# Antibody Fv designs against UPF0235 protein ENN11_01665

Target, the archaeal UPF0235 protein ENN11_01665: MYSKAISETGDGVLIDVMVVPNSKETAMEWDPWRSRVRVKVRARPAKGKANEEVVEVFSSVGPSRIIRGHRSREKTVLIEASPDEVTSFLASYLQKS

Starting Fv, with heavy chain (HC) and light chain (LC) each numbered sequentially: VH: QVHLEESGGGLVKPGGSLRLSCVASGFEFDLYGMSWIRQAPGKGLEWLSYIFGIDGRTSNADSMKGRFTISRDNARSSLYLQVHSLRVEDTAVYYCARITGGSSSSSRYFDHWGQGTLVTVSS VL: QSALTQPPSASGTPGQRVTISCSGSSSFSSRSGVHWYQQLPGTAPKLLIYSNNKRASGVPDRFSGSRSGTSASLAISGLRSEDEADYYCAAYDVSSYSFVFGTGTKVTVL

Here is the predicted structure of the unmutated complex.
């Protein structure tokens, strides 16, 4: 489950992701070995385009920003939302697949 | 047991400066945003500043007018407010408070407060 | 910055129900929760109600909150002498990461 990638804080929810740029579509997968949500984005990795798309994807749940891993495929995103809202959002992508 | 204790208040002349401190215990300090709020004698509550726990970003009320600077030291579980160019209208009790909002994407509130430290600005 | 509007005072006799209104404008979005703080004489404020209608830990169920549009209300049923305090509503604006308090209501128990 995604719960290992999700941490609650007073500022919001932290989610640990692994970003896969240059994908044909926006998609999410669970990576149980790394305990990260794999986030596939269309953007290229150059010039922060992938970062902008990752933030945009999670911004539909609540205000979002990358707080760690700006130059890494492994990132942590702060989302100003409840754990239940984040979990429901992630589940909606699984149900589409 | 969440505990917040302010210090550093006192009597100061107009134009003076103070550094207010708030020591936190009983929780993981770096996981929570913190705030300063003040209350002038016989008046209501006035929010001053918010500092995020995770990344240290700040948001400040217009009333601070660049004269007040919020900061934190997570290693010491401490919150600070540096106040400059004090005026008589800055006379107030200054509270620190912990920010949370775990069940709503757009909601934040102060779930624990210190007892306050009094700043008196008088010639 | 617009303060939230509250009546300056409210009063009742023991056992009565007292309500306190809180109204705003642009600082009340449909997603913004309204919170209430109680400040007993000579003490720091404490959280009473959060997210419109949820009671903080240890708060008796005679305190209740509600919200409709740009208005919120705190109700104290079964009024007791220890409820004599100042009450403040508050809200958070996620777009500016800023807070606003209401103007405050002094509740007097007659």
């Amino acid at each position: 489950m995604y719960s290992k990638a999700i941490s609650e804080t007073g500022d919001g929810v932290l989610i640990d992701v692994m970003v896969v740029p240059n994908s044909k579509e926006t998609a999410m997968e669970w990576d149980p070995w790394r305990s990260r949500v794999r986030v596939k984005v269309r953007a290229r990795p150059a010039k922060g385009k992938a970062n902008e798309e990752v933030v945009e994807v999670f911004s539909s749940v609540g205000p979002s920003r990358i707080i760690r891993g700006h130059r890494s495929r492994e990132k942590t995103v702060l989302i100003e939302a409840s754990p239940d809202e984040v979990t429901s959002f992630l589940a909606s992508y699984l149900q589409k697949s | 047991q969440v505990h917040l204790e302010e210090s550093g208040g006192g009597l100061v002349k107009p134009g003076g400066s103070l550094r207010l401190s708030c020591v936190a215990s009983g929780f993981e300090f770096d996981l929570y945003g913190m705030s300063w709020i003040r209350q002038a004698p016989g008046k209501g509550l006035e929010w001053l500043s918010y500092i995020f726990g995770i990344d240290g970003r700040t948001s400040n009320a217009d009333s601070m007018k660049g004269r007040f600077t919020i900061s934190r030291d997570n290693a010491r579980s401490s919150l600070y407010l540096q106040v400059h160019s004090l005026r008589v209208e800055d006379t107030a009790v200054y509270y620190c408070a912990r920010i949370t909002g775990g069940s709503s994407s757009s909601s934040r509130y102060f779930d624990h407060w210190g007892q306050g430290t009094l700043v008196t600005v008088s010639s | 910055q617009s303060a939230l509007t509250q009546p300056p005072s409210a009063s009742g006799t023991p056992g009565q129900r007292v309500t306190i209104s809180c109204s705003g404008s642009s600082s009340f979005s449909s997603r913004s929760g309204v919170h209430w703080y109680q400040q007993l004489p000579g003490t720091a404020p404490k959280l009473l109600i959060y997210s419109n209608n949820k009671r903080a830990s240890g708060v008796p169920d005679r305190f209740s909150g509600s919200r409709s549009g740009t208005s919120a209300s705190l109700a104290i049923s079964g009024l007791r002498s220890e409820d004599e305090a100042d009450y403040y509503c508050a809200a958070y604006d996620v777009s500016s990461y800023s807070f606003v308090f209401g103007t405050g209501t002094k509740v007097t128990v007659l």

All structures and binding outcomes described here come from computational predictions, and none was measured.

## The heavy-chain loops around target G10 and D11

With HC L31Q/R108K, predicted binding improved greatly over the starting Fv, and this became the working design. The starting Fv had no reliable pose. Now HC Q31 in CDR-H1 made a backbone-to-backbone hydrogen bond with target G10. HC K108 in CDR-H3 lay against target D11, hydrogen-bonded to its backbone and formed a salt bridge with target E80. Lysine suits this acidic patch, but arginine is also positive, and neither change was tested alone.

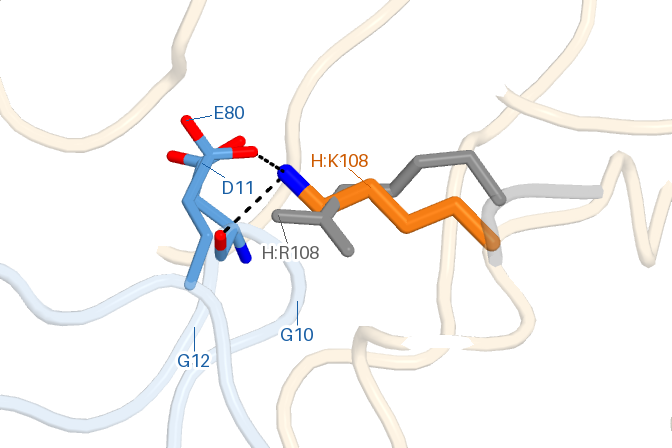
HC R108K near target G10, D11 and E80, with the old side chain in gray, the new one in orange and target residues in blue. In every panel, a dashed line is a polar contact in that particular model; the text counts only contacts that most of the models share.

HC G53L/S105E yielded a far looser predicted binder and was dropped. HC G53 in CDR-H2 had hydrogen-bonded to target D11 through its backbone, and HC S105 in CDR-H3 had rested on target A81. The variant had no credible pose. Leucine may have crowded a tight turn, or glutamate may have been repelled by the acidic surface.

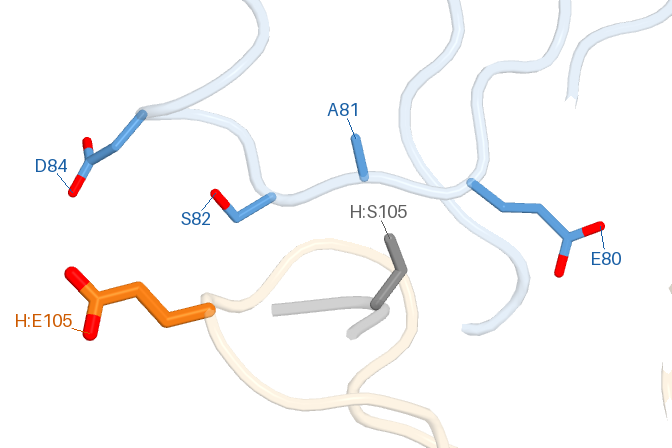
HC S105E, laid onto the earlier design's pose, with target E80, A81, S82 and D84.

After HC G101I, the Fv was predicted to hold the target more tightly, and the change was kept. The glycine in CDR-H3 had only grazed target G10, whereas isoleucine packed against target G12 and A81. These small residues leave room for a hydrophobic side chain, so the gain probably came from filling that space.

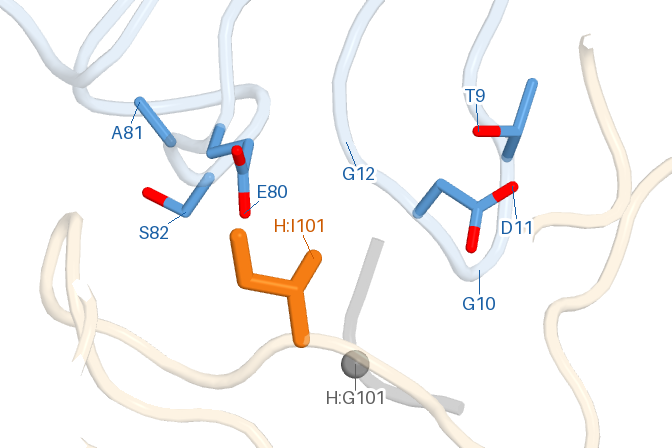
HC G101I among target G10, D11, G12, E80 and A81.

## CDR-H3 and the neighbouring loops

For the HC T100I/LC Y97W variant, computed binding strength stayed about level, and the working design stood. HC 100 only brushed target G10 as either residue. In CDR-L3, LC Y97 had packed on target E80, while tryptophan hydrogen-bonded to that residue and lay against target R65. The new contacts brought no evident benefit.

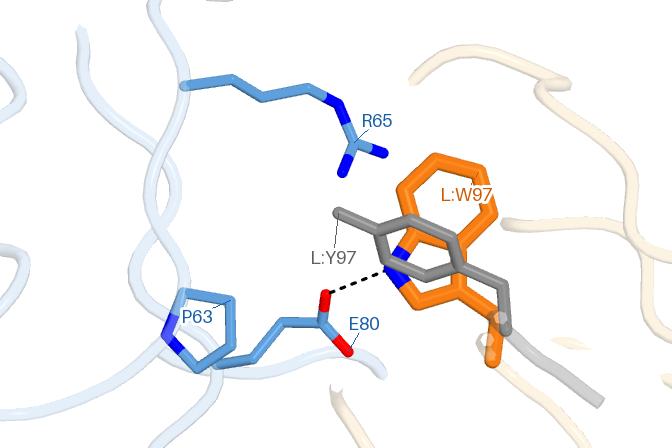
LC Y97W with target P63, R65 and E80.

HC Y32T/I99L left predicted binding essentially unchanged and was not adopted. HC Y32 had packed on target G10, but the smaller threonine only skimmed target G10 and D11. HC 99 remained marginal. HC Q31 gained a backbone hydrogen bond with target D11, whereas HC Y50 and K108 lost their hydrogen bonds to it and HC I101 left target G12. The interface apparently tolerated this rearrangement.

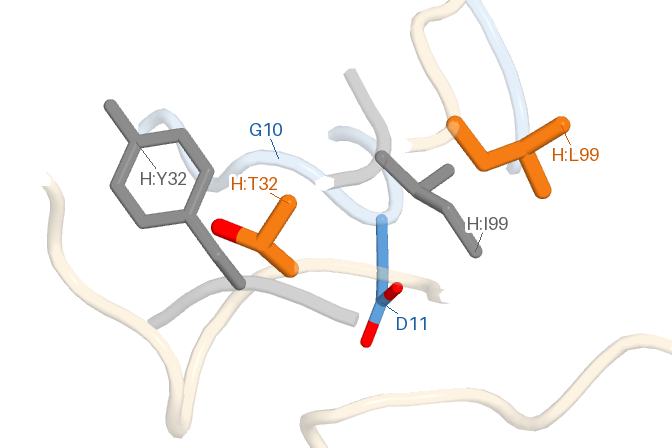
HC Y32T/I99L beside target G10 and D11.

HC I101K/S104K gave a much weaker binder in the prediction and was discarded. HC I101 had packed on target G12 and A81, and HC S104 had just reached target E85. Afterwards no dependable pose emerged. A charge in the isoleucine's snug site was a plausible cause, although the second lysine could have contributed.

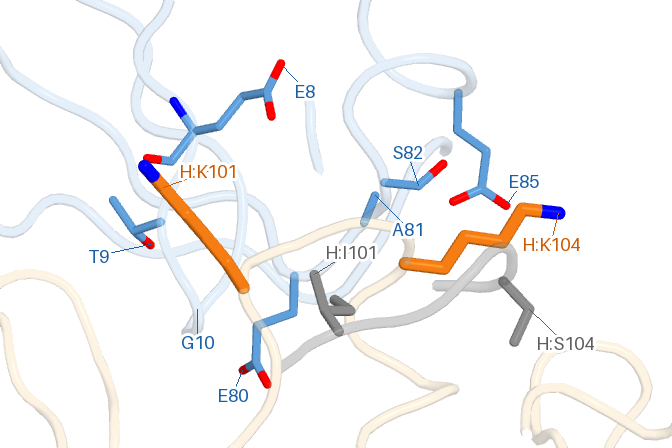
HC I101K/S104K, laid onto the earlier design's pose, near target E8, G10, E80, A81, S82 and E85.

After HC I54L/I101V, the modelled grip was about as tight as the working design's, which was retained. HC I54 in CDR-H2 had packed on target T9, D11, L14 and I67, with a backbone hydrogen bond to D11. Leucine kept only the hydrophobic pair, target L14 and I67. Valine at HC 101 made only glancing contacts, and HC Y50 gained packing on target D11. Keeping both positions aliphatic may have been enough.

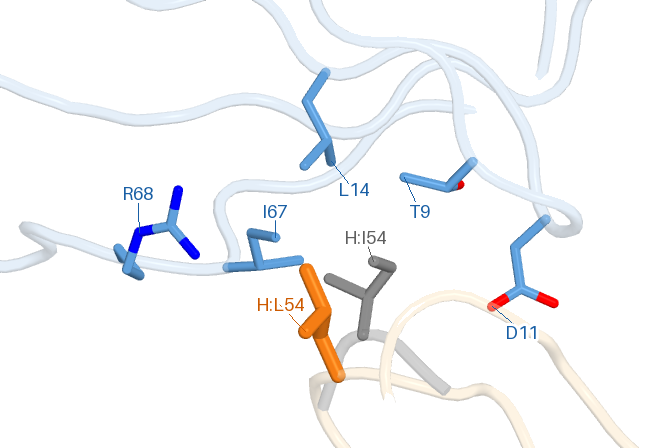
HC I54L with target T9, D11, L14 and I67.

For HC S104V, expected binding strength held steady, and the change was not kept. Serine had grazed target E85, and valine grazed target S82 instead. This part of CDR-H3 seemed too peripheral for a small hydrophobic group to matter.

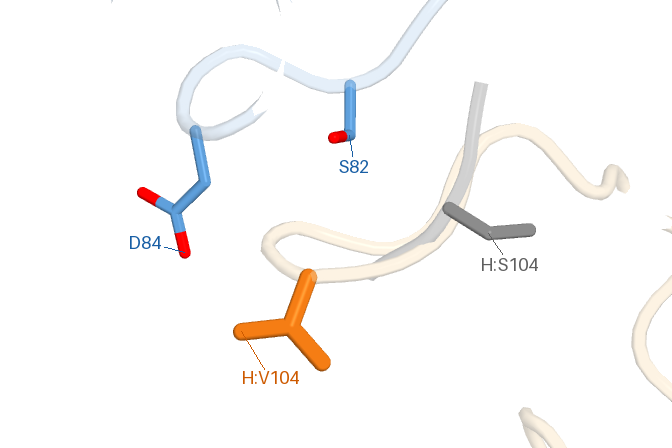
HC S104V, with the old binder laid onto the new pose, near target S82 and D84.

## CDR-H2 and the target strands

With HC D55N, predicted binding deteriorated sharply, so the aspartate stayed. It had formed a salt bridge with target R65, and the variant could not be placed on the target with confidence. Asparagine is nearly the same size but neutral, which pointed to the charge as the important feature.

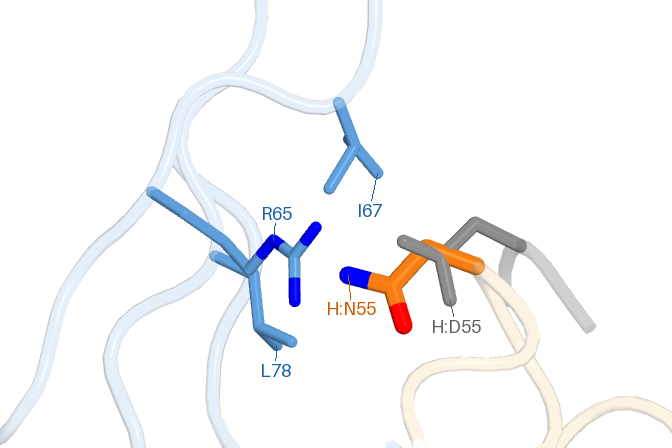
HC D55N near target R65, I67 and L78.

HC F52L/LC Y97R yielded a tighter predicted binder and became the working design. HC F52 had packed on target D11, L78 and E80, while leucine touched only D11. LC Y97 had rested on target E80, but arginine found no stable partner. Elsewhere, HC I54 reached target L78, HC I101 traded target G12 for D11, and HC Q31 gained a backbone hydrogen bond with D11. HC Y50 and K108 lost their hydrogen bonds to that residue. The smaller leucine may have let the loops settle differently, or arginine may have suited the acidic surroundings, but the two changes were not separated.

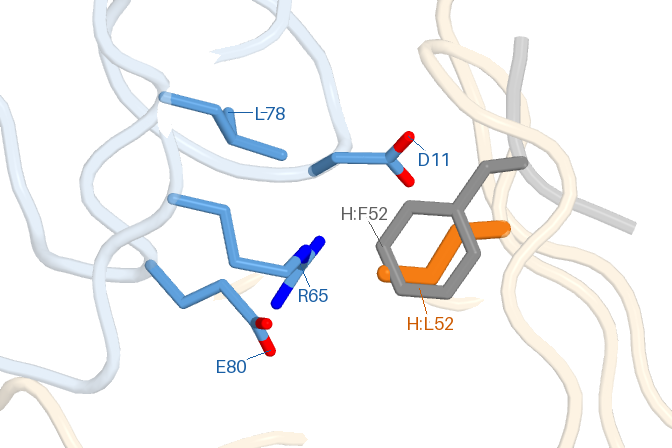
HC F52L with target D11, R65, L78 and E80.

After HC G53K/S103R, the Fv was predicted to hold on far more loosely, and the pair was rejected. HC G53 had made its backbone hydrogen bond to target D11, and HC S103 had lightly touched target S82 and E85. No trustworthy pose remained. Both replacements of HC G53 had now accompanied a lost pose, suggesting little room there, though each came with a second change.

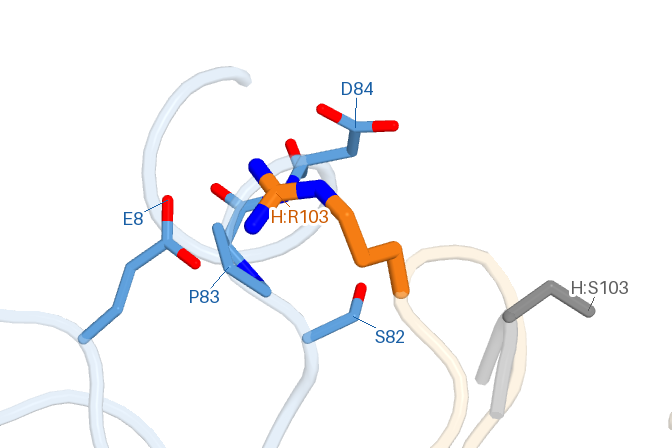
HC S103R, laid onto the earlier design's pose, near target E8, S82, P83 and D84.

## The rim and the region around target R65

For LC V34I/K54N, computed binding strength remained much the same, and neither change was carried forward. These positions, in CDR-L1 and CDR-L2, had no lasting target contact before or after, which likely explained the lack of effect.

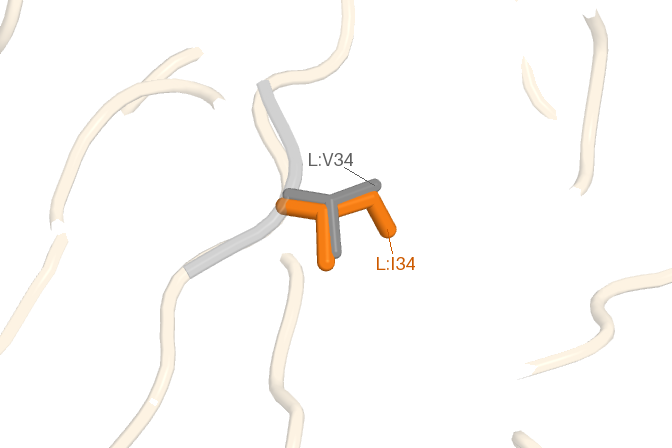
LC V34I, with no target residue close enough to be drawn.

HC T58I also left predicted binding about where it was and was set aside. Although it lay in CDR-H2, neither threonine nor isoleucine engaged the target consistently.

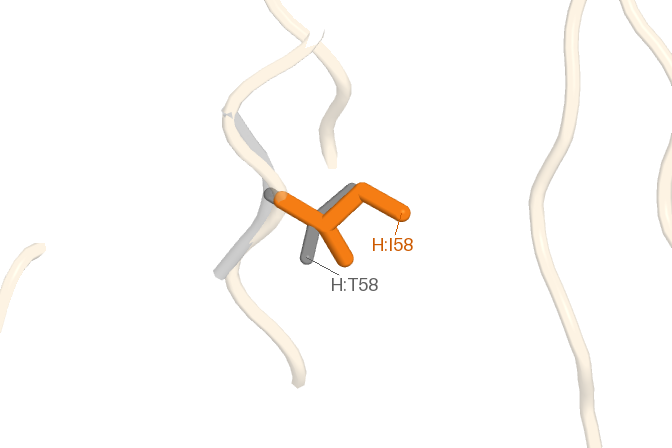
HC T58I, with no target residue near enough to show.

HC R57F gave a binder predicted to be roughly equivalent to the working design and was not kept. HC R57 had packed against target R65 despite their like charges, and phenylalanine preserved the packing without that repulsion. HC L52 reached target E80, while HC I101 lost target S82. LC R97 now touched target P63 and approached R65, so one like-charge pairing may simply have replaced another.

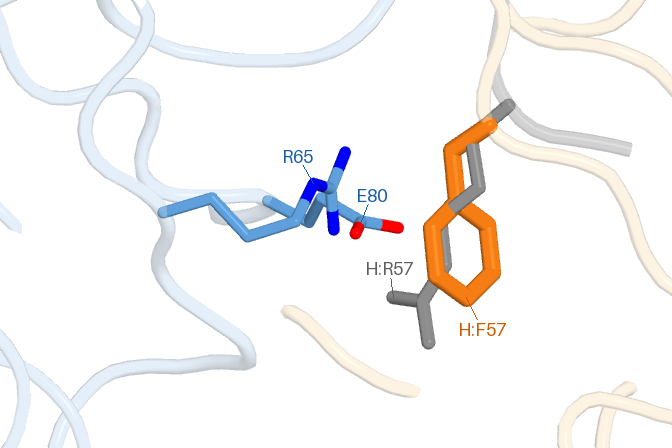
HC R57F with target R65 and E80.

After HC L52Y/R57W, the modelled hold was looser, and the working design stayed. Tyrosine added packing on target L78 and E80, plus a hydrogen bond to E80, while tryptophan lay on target R65 as arginine had. HC Y50 and K108 regained their hydrogen bonds to target D11, and LC R31 formed a salt bridge with target E85. However, HC Q31 and I101 lost their contacts with target D11, and HC I54 lost target L78. This largely reversed the shifts seen with HC F52L/LC Y97R, suggesting that a ring at HC 52 favored the earlier arrangement, though the tryptophan might share responsibility.

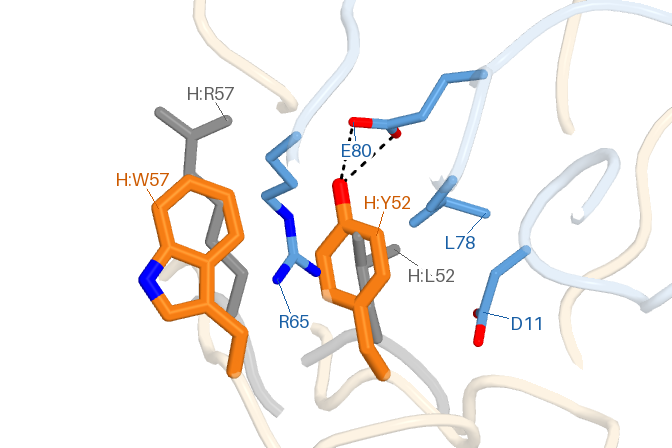
HC L52Y/R57W with target D11, R65, L78 and E80.

For HC R57F/LC V94L, predicted binding strength barely moved, and the pair was not adopted. Phenylalanine again replaced arginine against target R65, and LC 94 in CDR-L3 packed on target P63 as either valine or leucine. As before, HC L52 reached target E80, and LC R97 touched target P63 and neared R65. The longer leucine found no additional partner.

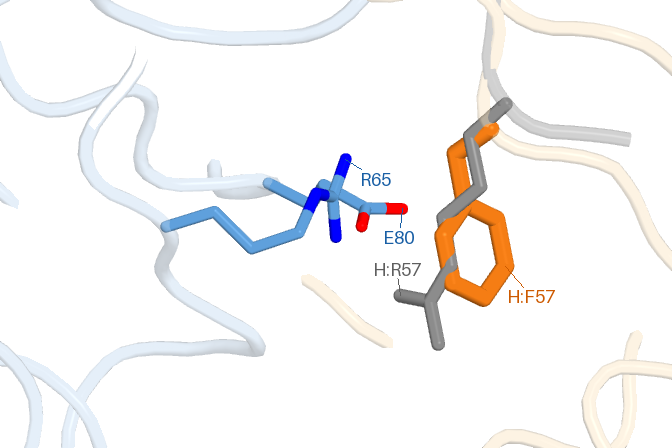
HC R57F beside target R65 and E80.

With HC D55N, now tried on the newer working design, predicted binding fell steeply, and the change was rejected. The salt bridge to target R65 gave way to faint contacts with target R65, I67 and L78. HC I101 lost target S82, and a new salt bridge between LC R97 and target E80 evidently did not compensate. The same result in two backgrounds supported the need for this negative charge.

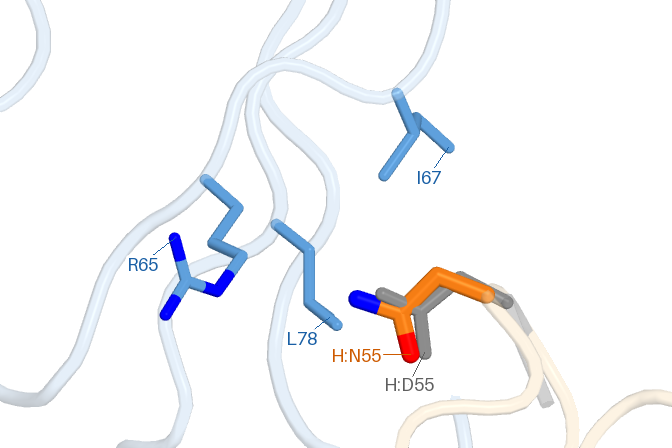
HC D55N with target R65, I67 and L78.

## The resulting interface

The best design carried HC L31Q/F52L/G101I/R108K and LC Y97R. It had a confidently modelled interface and was predicted to bind far better than the starting Fv.

Its sequences: VH: QVHLEESGGGLVKPGGSLRLSCVASGFEFDQYGMSWIRQAPGKGLEWLSYILGIDGRTSNADSMKGRFTISRDNARSSLYLQVHSLRVEDTAVYYCARITIGSSSSSKYFDHWGQGTLVTVSS VL: QSALTQPPSASGTPGQRVTISCSGSSSFSSRSGVHWYQQLPGTAPKLLIYSNNKRASGVPDRFSGSRSGTSASLAISGLRSEDEADYYCAAYDVSSRSFVFGTGTKVTVL

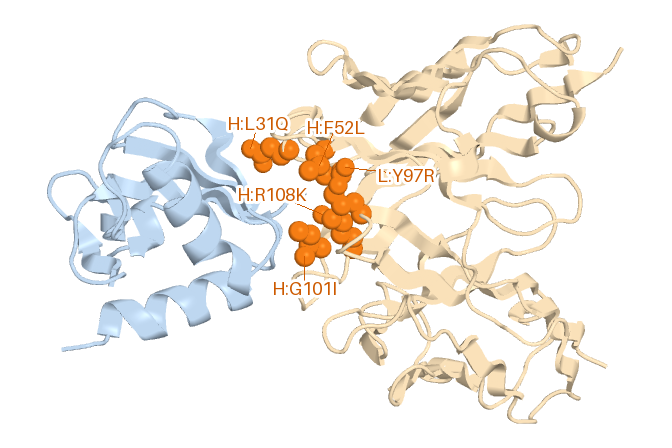
The whole final complex, with the target in pale blue, the binder in pale orange and side chains that differ from the start as orange spheres.

The predictions favored a heavy chain that wrapped the target's G10–D11 loop with backbone hydrogen bonds, from HC Q31, G33, G53 and I54. They also favored opposite charges at two sites: HC D55 against target R65, the most clearly isolated requirement, and HC K108 against target E80. Aliphatic side chains suited HC 54, over target L14, I67 and L78, and HC 101, beside target A81. The best design also had leucine at HC 52, serine at HC 105 hydrogen-bonding to target V61 and E85, and LC V94 on target P63.

The models argued against neutralizing HC D55. Less certainly, because these changes came in pairs, they disfavored replacing HC G53, placing long charged residues at HC 101 or 103–105, and combining large aromatics at HC 52 and 57. Modest changes at the rim offered no predicted gain, and extra contacts alone were no guide to a better design.